# Fitting a nanobody to a glycosyl hydrolase 115 C-terminal domain

How does a binder cover a surface where greasy and charged side chains sit side by side? Burying hydrocarbon pays, but stripping water from a charge costs energy unless a polar partner takes its place. That is the problem posed by our site, a patch of strands and loops on a glycosyl hydrolase 115 C-terminal domain-containing protein from Clostridiaceae. The structures and binding effects here are a model's estimates, presumably sensible ones, and none has been measured.

The target sequence, possibly a single domain of the protein: MDVAIKFPICNIIACEDIAINSEQKMYICNPFTGSSGKIMKRFFTYTVIQGIPNGEQIFKIQLLDSGNKLVKQTDETKVKVEENLIRAKTQWTNIMFQQSGEHSLRVLLKCNNFFEVIGSSNLYIK

The starting nanobody: QVQLVETGGGLVQPGGSLRLSCTASGFAVSSYSMTWYRQAPGKQRELVAVISKFDGSTNYTDSVRGRFTISRDNTKNMVYLQMNSLKPEDTAVYYCNVFLNTSWGQGTQVTVSS

Here is the predicted structure of the unmutated complex.
């Protein structure tokens, strides 16, 4: 029997807040693709990775400027994957952008000793 | 349907060179990070090289760094592994894949022997 080939899919979106109500429903508040200012005191990213192998996985997120230089990255996050799925809420604080233009949020997954980018989203900084 | 076909393996003497090719169909190699893995007899499959879809950067396992080069040709929808300065310990079946994909082709045998 042929097995359908699955390609991992990773989506990341920036937003002003992520709230969970008393019924455990998640709300992604005011998603955005850019900023009119160069200082963001606080924002969130919501990351969904589908088709990832079950078991222990390690990922991190990088924010790069328009020259592909690192603005900030998260610590490595260890996740026990079930149902081939990661959903992650990440808080970003005190981000100061040195350049205008198209920035990127990149999700990196550890495989052996490599971190490889598996998803990206753009942020435009005026 | 998605397919990856590895070719270019063979018997080569130590110090020799070999170029492996991977023909992809059903998807564009430019849309994904592409990898080469290898599996020696009795050992687990190991990641050898990766080329990133996002910026074309490459990375390698330590045992092949400086000797192997991964590349791709998006117009031909192919991925390559140039292997130089081959050693007996490079003997393995080599597999091309999309990063994180768990379905494997037949691979191509590389044998480095005197």
């Amino acid at each position: 029997m042929d097995v359908a080939i699955k390609f991992p899919i990773c989506n990341i979106i920036a937003c002003e807040d992520i709230a969970i109500n008393s019924e455990q429903k998640m709300y992604i508040c005011n998603p955005f693709t850019g900023s009119s200012g160069k200082i963001m005191k606080r924002f969130f990213t919501y990351t969904v990775i589908q088709g990832i192998p079950n078991g222990e996985q390690i990922f991190k997120i990088q924010l790069l400027d328009s020259g592909n230089k690192l603005v900030k990255q998260t610590d490595e996050t260890k996740v026990k994957v079930e149902e081939n799925l990661i959903r992650a809420k990440t808080q970003w604080t005190n981000i100061m952008f040195q350049q205008s233009g198209e920035h990127s949020l990149r999700v990196l997954l550890k495989c052996n000793n490599f971190f490889e980018v598996i998803g990206s989203s753009n942020l435009y900084i005026k | 349907q998605v397919q990856l076909v590895e070719t270019g393996g063979g018997l080569v003497q130590p110090g020799g060179s070999l170029r492996l090719s991977c023909t992809a169909s059903g998807f564009a190699v430019s849309s994904y990070s592409m990898t080469w893995y290898r599996q020696a007899p009795g050992k687990q499959r190991e990641l050898v090289a990766v080329i990133s879809k996002f910026d074309g950067s490459t990375n390698y396992t330590d045992s092949v760094r400086g000797r192997f080069t991964i590349s791709r040709d998006n117009t031909k929808n192919m991925v390559y592994l140039q292997m130089n300065s081959l050693k007996p310990e490079d003997t393995a079946v080599y597999y091309c894949n999309v990063f994180l994909n768990t379905s494997w082709g037949q691979g191509t045998q590389v044998t480095v022997s005197s």

Numbering runs sequentially along each chain and follows no antibody scheme. At the start, the binder's N-terminus and CDR1 gather around target F7, CDR2 lies along the strand from target F114 to S120, and CDR3 reaches from target I5 to I118. Every substitution is in the binder, and each design is compared with the reference, the best design so far.

## 1. F99H and L100V

We begin with F99H and L100V in CDR3, and computed binding goes down. In the reference, binder F99 rests against target L109, C111, E116 and I118, while L100 meets target P8 and L109. The variant cannot be placed reliably. A more polar ring and a shorter neighbor may cover this largely greasy patch poorly, but we cannot divide the blame.

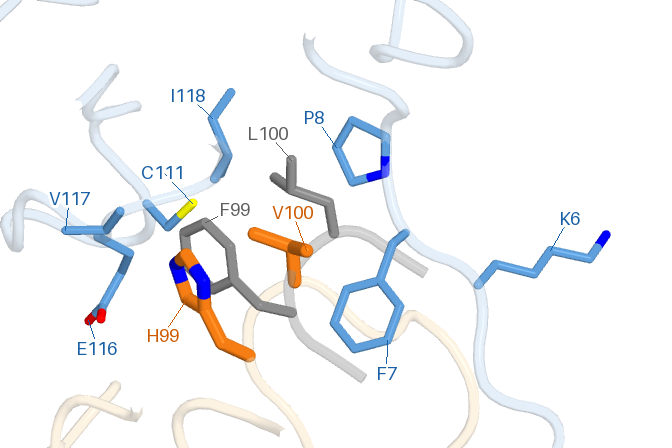
F99H and L100V near target P8, C111, E116 and I118, with old side chains gray, new ones orange and target residues blue. Throughout, dashed lines are the polar contacts of just the one model drawn; the description keeps to bonds found in a majority of the models.

## 2. D55H

The calculation disfavors D55H in CDR2. Binder D55 forms a salt bridge with target R106, which a mostly neutral histidine cannot reproduce. That loss may matter here, although there is no dependable pose to check.

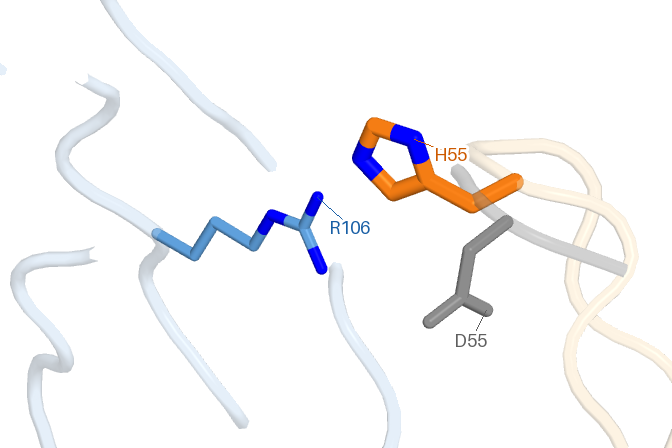
D55H beside target R106.

## 3. N59M

With N59M, also in CDR2, computed binding drops. Binder N59 lies against target F114. Methionine might seem a natural partner for that ring, yet the complex becomes uncertain, and the contacts do not tell us why.

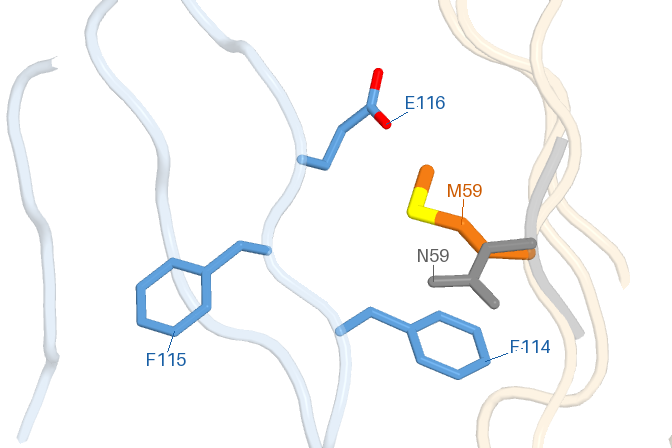
N59M with target F114, F115 and E116.

## 4. L100P

L100P in CDR3 raises computed binding and becomes the reference. Proline keeps leucine's contacts with target P8 and L109 and adds target I52, while binder T102 now reaches target I52 and P53. Proline restricts the backbone, so it may hold the loop in a shape that suits this nonpolar surface. The gain comes even though the salt bridge from binder D55 disappears.

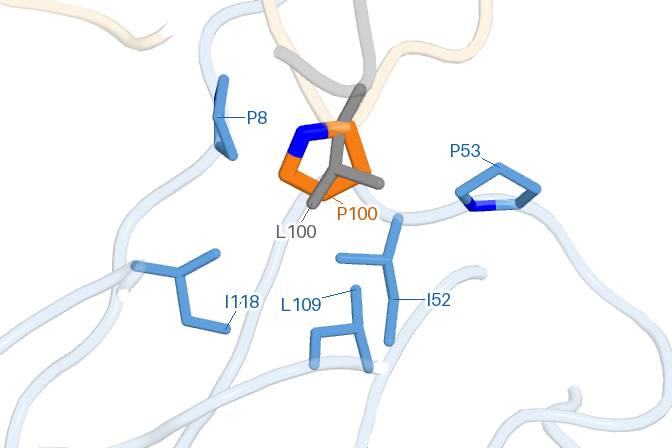
L100P among target P8, I52, P53, L109 and I118.

## 5. S52F and S103Y

Combining S52F in CDR2 with S103Y in CDR3 sends computed binding sharply down. In the reference, binder S52 grazes target E116, and S103 hydrogen-bonds to the backbone of target A4. With aromatic rings replacing both small side chains, no credible pose emerges. Crowding at either position could be responsible.

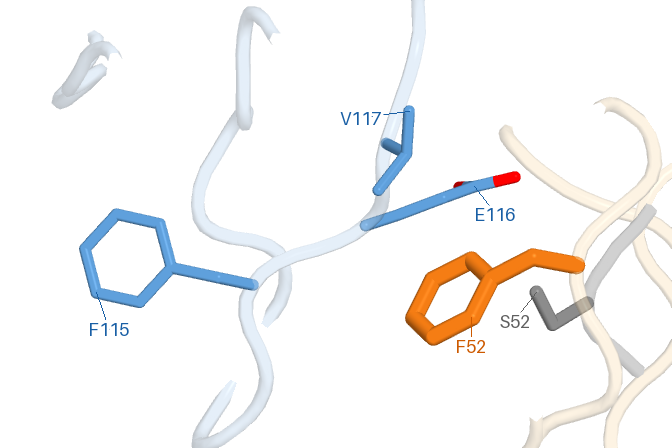
S52F near target F115, E116 and V117.

## 6. V50I and F54I

The CDR2 pair V50I and F54I is favored by the calculation, and both enter the reference. Binder I50 touches target F114 and E116, as valine did, with an extra carbon to offer. F54 had come to merely brush target R106, whereas I54 settles against target V117. Binder K53 also gains contact with target I118 and a hydrogen bond to its backbone. The loop seems to fit the strand better, though neither substitution can claim sole credit.

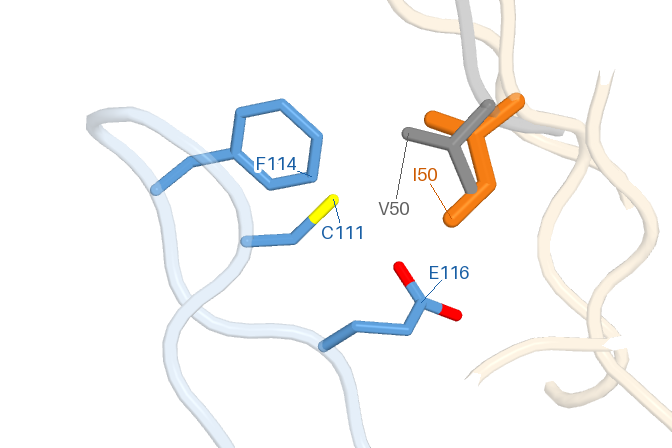
V50I with target C111, F114 and E116.

## 7. Y32R and I54L

Y32R in CDR1 with I54L in CDR2 leaves computed binding about level, so we keep the reference. Binder Y32 lay against target F7 and P8; arginine stays on F7 and hydrogen-bonds to the P8 backbone. Position 54 trades target V117 for R106, and binder K53 loses its hydrogen bond to target I118. Gains and losses may be canceling.

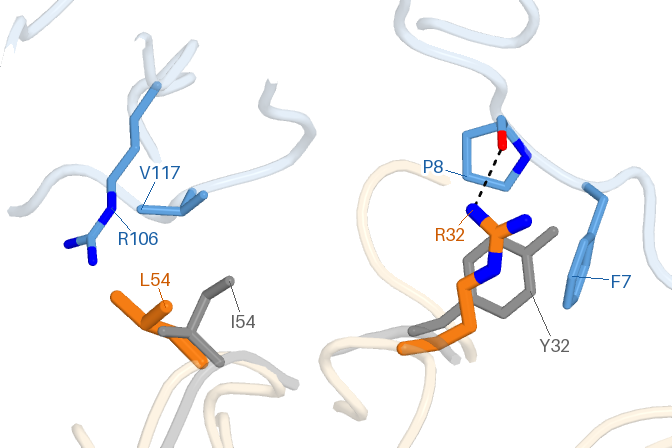
Y32R and I54L with target F7, P8, R106 and V117.

## 8. Y32R and K53I

Now Y32R comes with K53I in CDR2, and computed binding goes up, making this the reference. Binder R32 keeps target F7 but gives up tyrosine's contact with P8. I53 only skims target E116 and V117, without lysine's hold on I118. Elsewhere, binder V2 forms a backbone hydrogen bond with target I5, P100 reaches target I118, and T102 reaches target G51. The benefit may lie in how the whole binder sits.

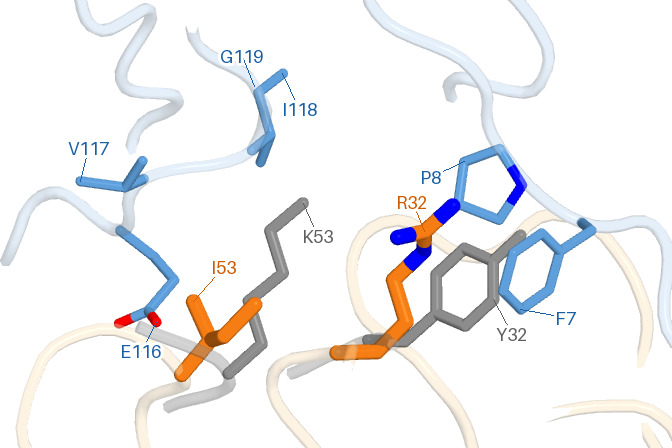
K53I and Y32R with target F7, P8 and E116 through G119.

## 9. R32Y

The reversal R32Y is disfavored by the calculation. Tyrosine regains target P8, but the backbone bond between binder V2 and target I5 goes, as does that between binder S103 and target K6. This isolates position 32: in this background arginine is preferred, perhaps because it can lie along the ring of target F7 while letting its neighbors approach the backbone.

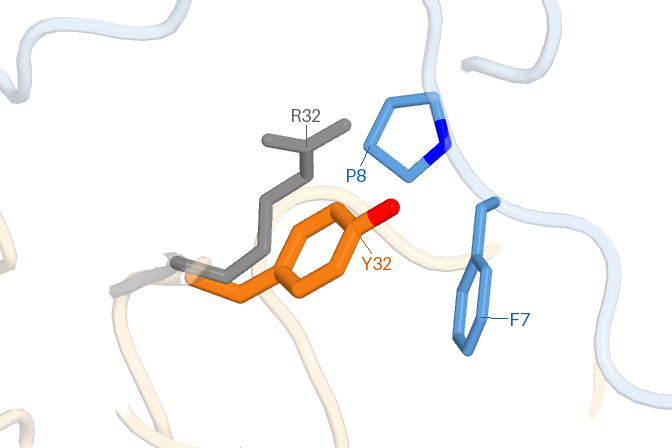
R32Y beside target F7 and P8.

## 10. V98W

Computed binding falls with V98W in CDR3. Tryptophan keeps valine's contacts with target F7 and P8 and adds I5. However, binder L4 loses its contact with I5, and V2 loses its backbone bond there. The big ring appears to gain its contact by displacing the binder's own N-terminus.

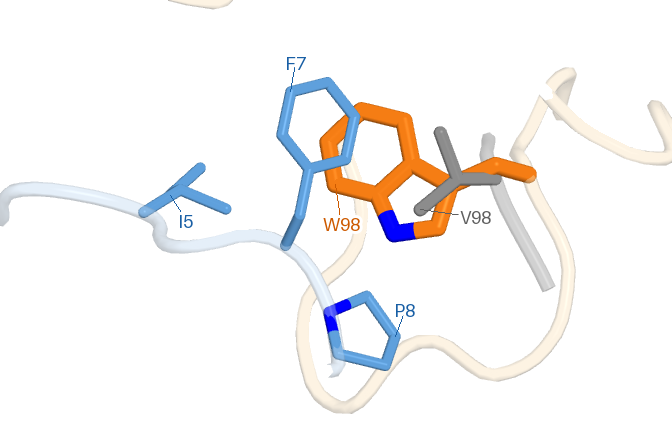
V98W with target I5, F7 and P8.

## 11. R32H and S52R

R32H in CDR1 together with S52R in CDR2 is strongly disfavored. In the reference, binder R32 covers target F7 and S52 hydrogen-bonds to target E116. Arginine could in principle pair with that glutamate, but the model finds no convincing complex. It may be too long for the space, though the histidine could also contribute.

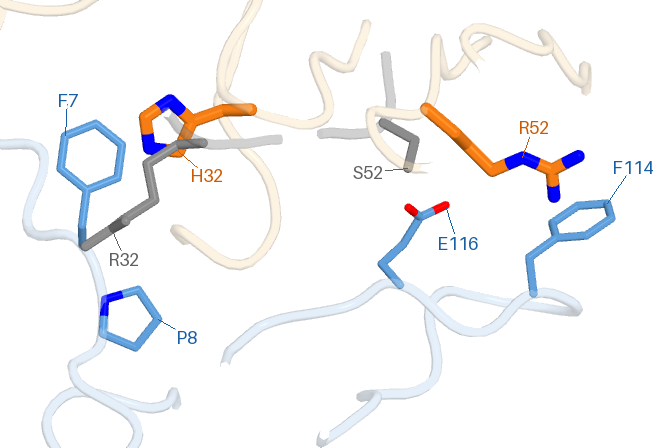
S52R and R32H with target F7, P8, F114 and E116.

## 12. F99V

F99V, alone in CDR3, lowers computed binding a great deal. Binder F99 spans target L109, C111, E116 and I118, and with valine the pose becomes unreliable. Since valine is also hydrophobic, we can infer that the ring's size and shape matter. That fits the earlier result with the smaller, more polar histidine.

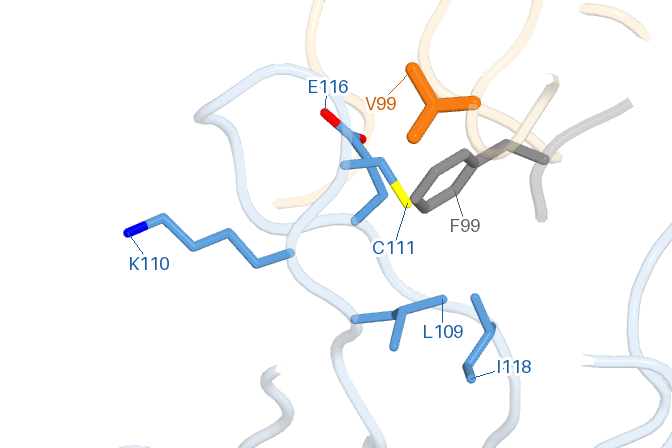
F99V among target L109, C111, E116 and I118.

## 13. S33A

The calculation is essentially indifferent to S33A in CDR1, and serine stays. Alanine still touches target E116 but cannot hydrogen-bond to it. Meanwhile, the backbone of binder I53 forms a bond to E116, and I53 rests against target V117. The hydroxyl seems dispensable, possibly because that backbone takes over.

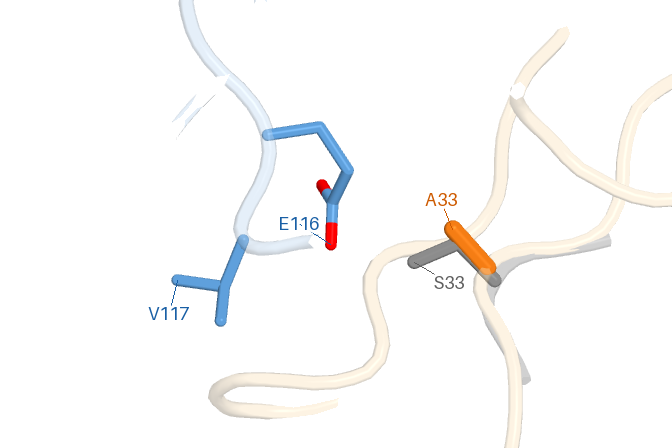
S33A next to target E116 and V117.

## 14. S52P

With S52P in CDR2, computed binding plunges. Proline lacks the hydroxyl that binder S52 offers target E116 and may also distort the loop; no trustworthy pose remains. Along with the paired phenylalanine and arginine variants, this suggests a need for something small and polar.

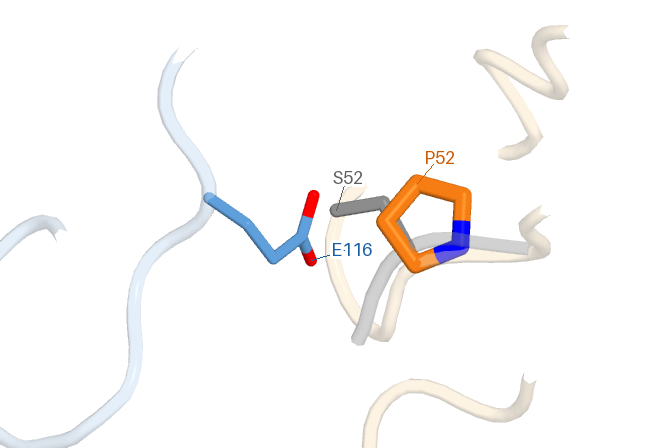
S52P beside target E116, with the variant laid onto the earlier design's pose.

## 15. S33K

S33K in CDR1 is heavily disfavored by the calculation. Binder S33 sits against target E116 and hydrogen-bonds to it. Lysine brings a complementary charge, yet its complex cannot be placed with confidence. Since alanine is tolerated, lack of room is a likelier cause than the missing hydroxyl.

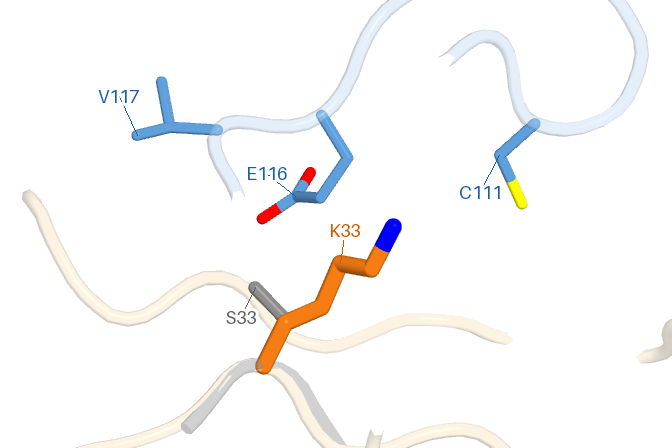
S33K near target C111, E116 and V117, with the variant laid onto the earlier design's pose.

## 16. N101L

For N101L in CDR3, computed binding goes down. Asparagine hardly reaches target P53, whereas leucine meets target I5, K6 and P8. But binder P100 leaves target I118 for I52 and P53, and T102 loses target G51 and I52. The new contacts apparently pull the loop out of a better arrangement.

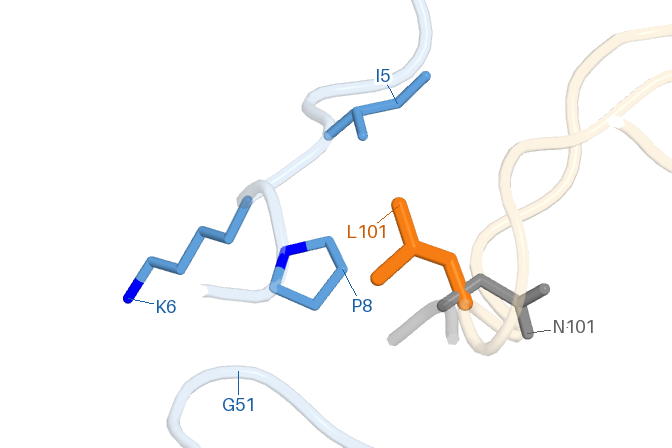
N101L with target I5, K6, P8 and G51.

## 17. R32L and T102I

R32L in CDR1 plus T102I in CDR3 brings a steep fall in computed binding. Leucine still touches target F7, and isoleucine keeps threonine's contacts with target G51, I52 and P53 while adding N84. In the framework, binder L4 loses target I5 and L47 loses target N112. These shifts hardly explain so large a drop, and we cannot assign it to either substitution.

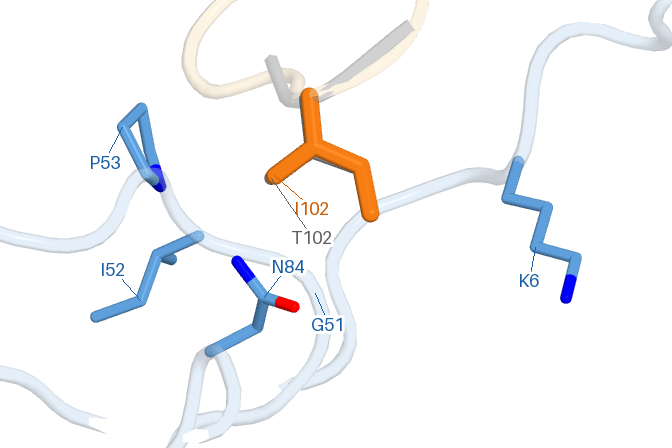
T102I with target G51, I52, P53 and N84.

## 18. I53W

I53W in CDR2 is favored by the calculation and joins the reference. Where isoleucine only skimmed target E116 and V117, tryptophan lies over V117 and G119 and hydrogen-bonds to the V117 backbone. Glycine leaves a strand exposed, which plausibly suits a broad, flat ring. This seems to outweigh the lost backbone bonds to target I5 and K6.

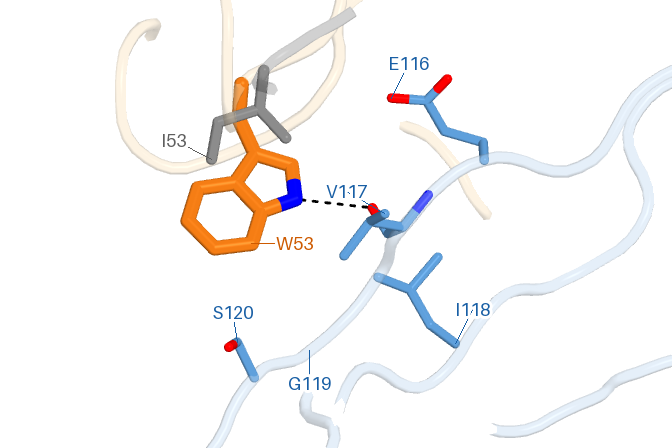
I53W along target E116 through S120.

## 19. S33I

S33I in CDR1 drives computed binding far down. Isoleucine replaces the serine that hydrogen-bonds to target E116 with a branched hydrocarbon, and the pose is no longer well defined. With alanine neutral and lysine also costly, size is the simplest explanation.

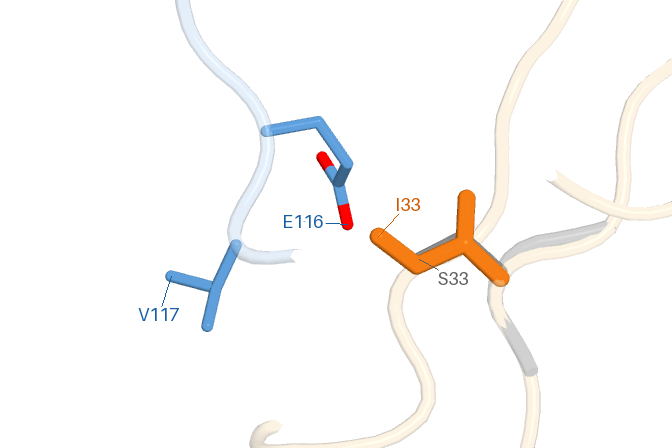
S33I near target E116 and V117, with the variant laid onto the earlier design's pose.

## What this target wants

The best is design 18, which carries Y32R, V50I, K53W, F54I and L100P. Its interface is confidently modeled, and its computed binding is far above that of the start.

Its sequence: QVQLVETGGGLVQPGGSLRLSCTASGFAVSSRSMTWYRQAPGKQRELVAIISWIDGSTNYTDSVRGRFTISRDNTKNMVYLQMNSLKPEDTAVYYCNVFPNTSWGQGTQVTVSS

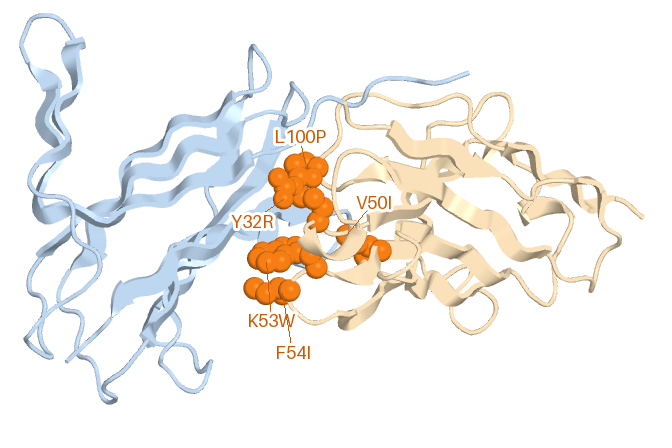
The final complex, with the target pale blue, the binder pale orange and side chains that differ from the start as orange spheres.

The predictions favor a large aromatic side chain at binder position 99, across target L109, C111 and I118, with proline at 100 against target P8 and I52. Around target F7 and P8, they prefer arginine to tyrosine at binder 32 and a compact valine at 98. Along the target strand, they favor tryptophan at binder 53 over V117 and G119, with isoleucines at 50 and 54 supported as a pair.

Beside target E116, the calculation prefers small residues: serine or alanine at binder 33, and serine at 52. It argues against bulk there, even with an attractive charge, and against shrinking F99 or replacing D55 with histidine or N59 with methionine. It also disfavors larger hydrophobic residues at binder 98 and 101, whose new contacts come at their neighbors' expense.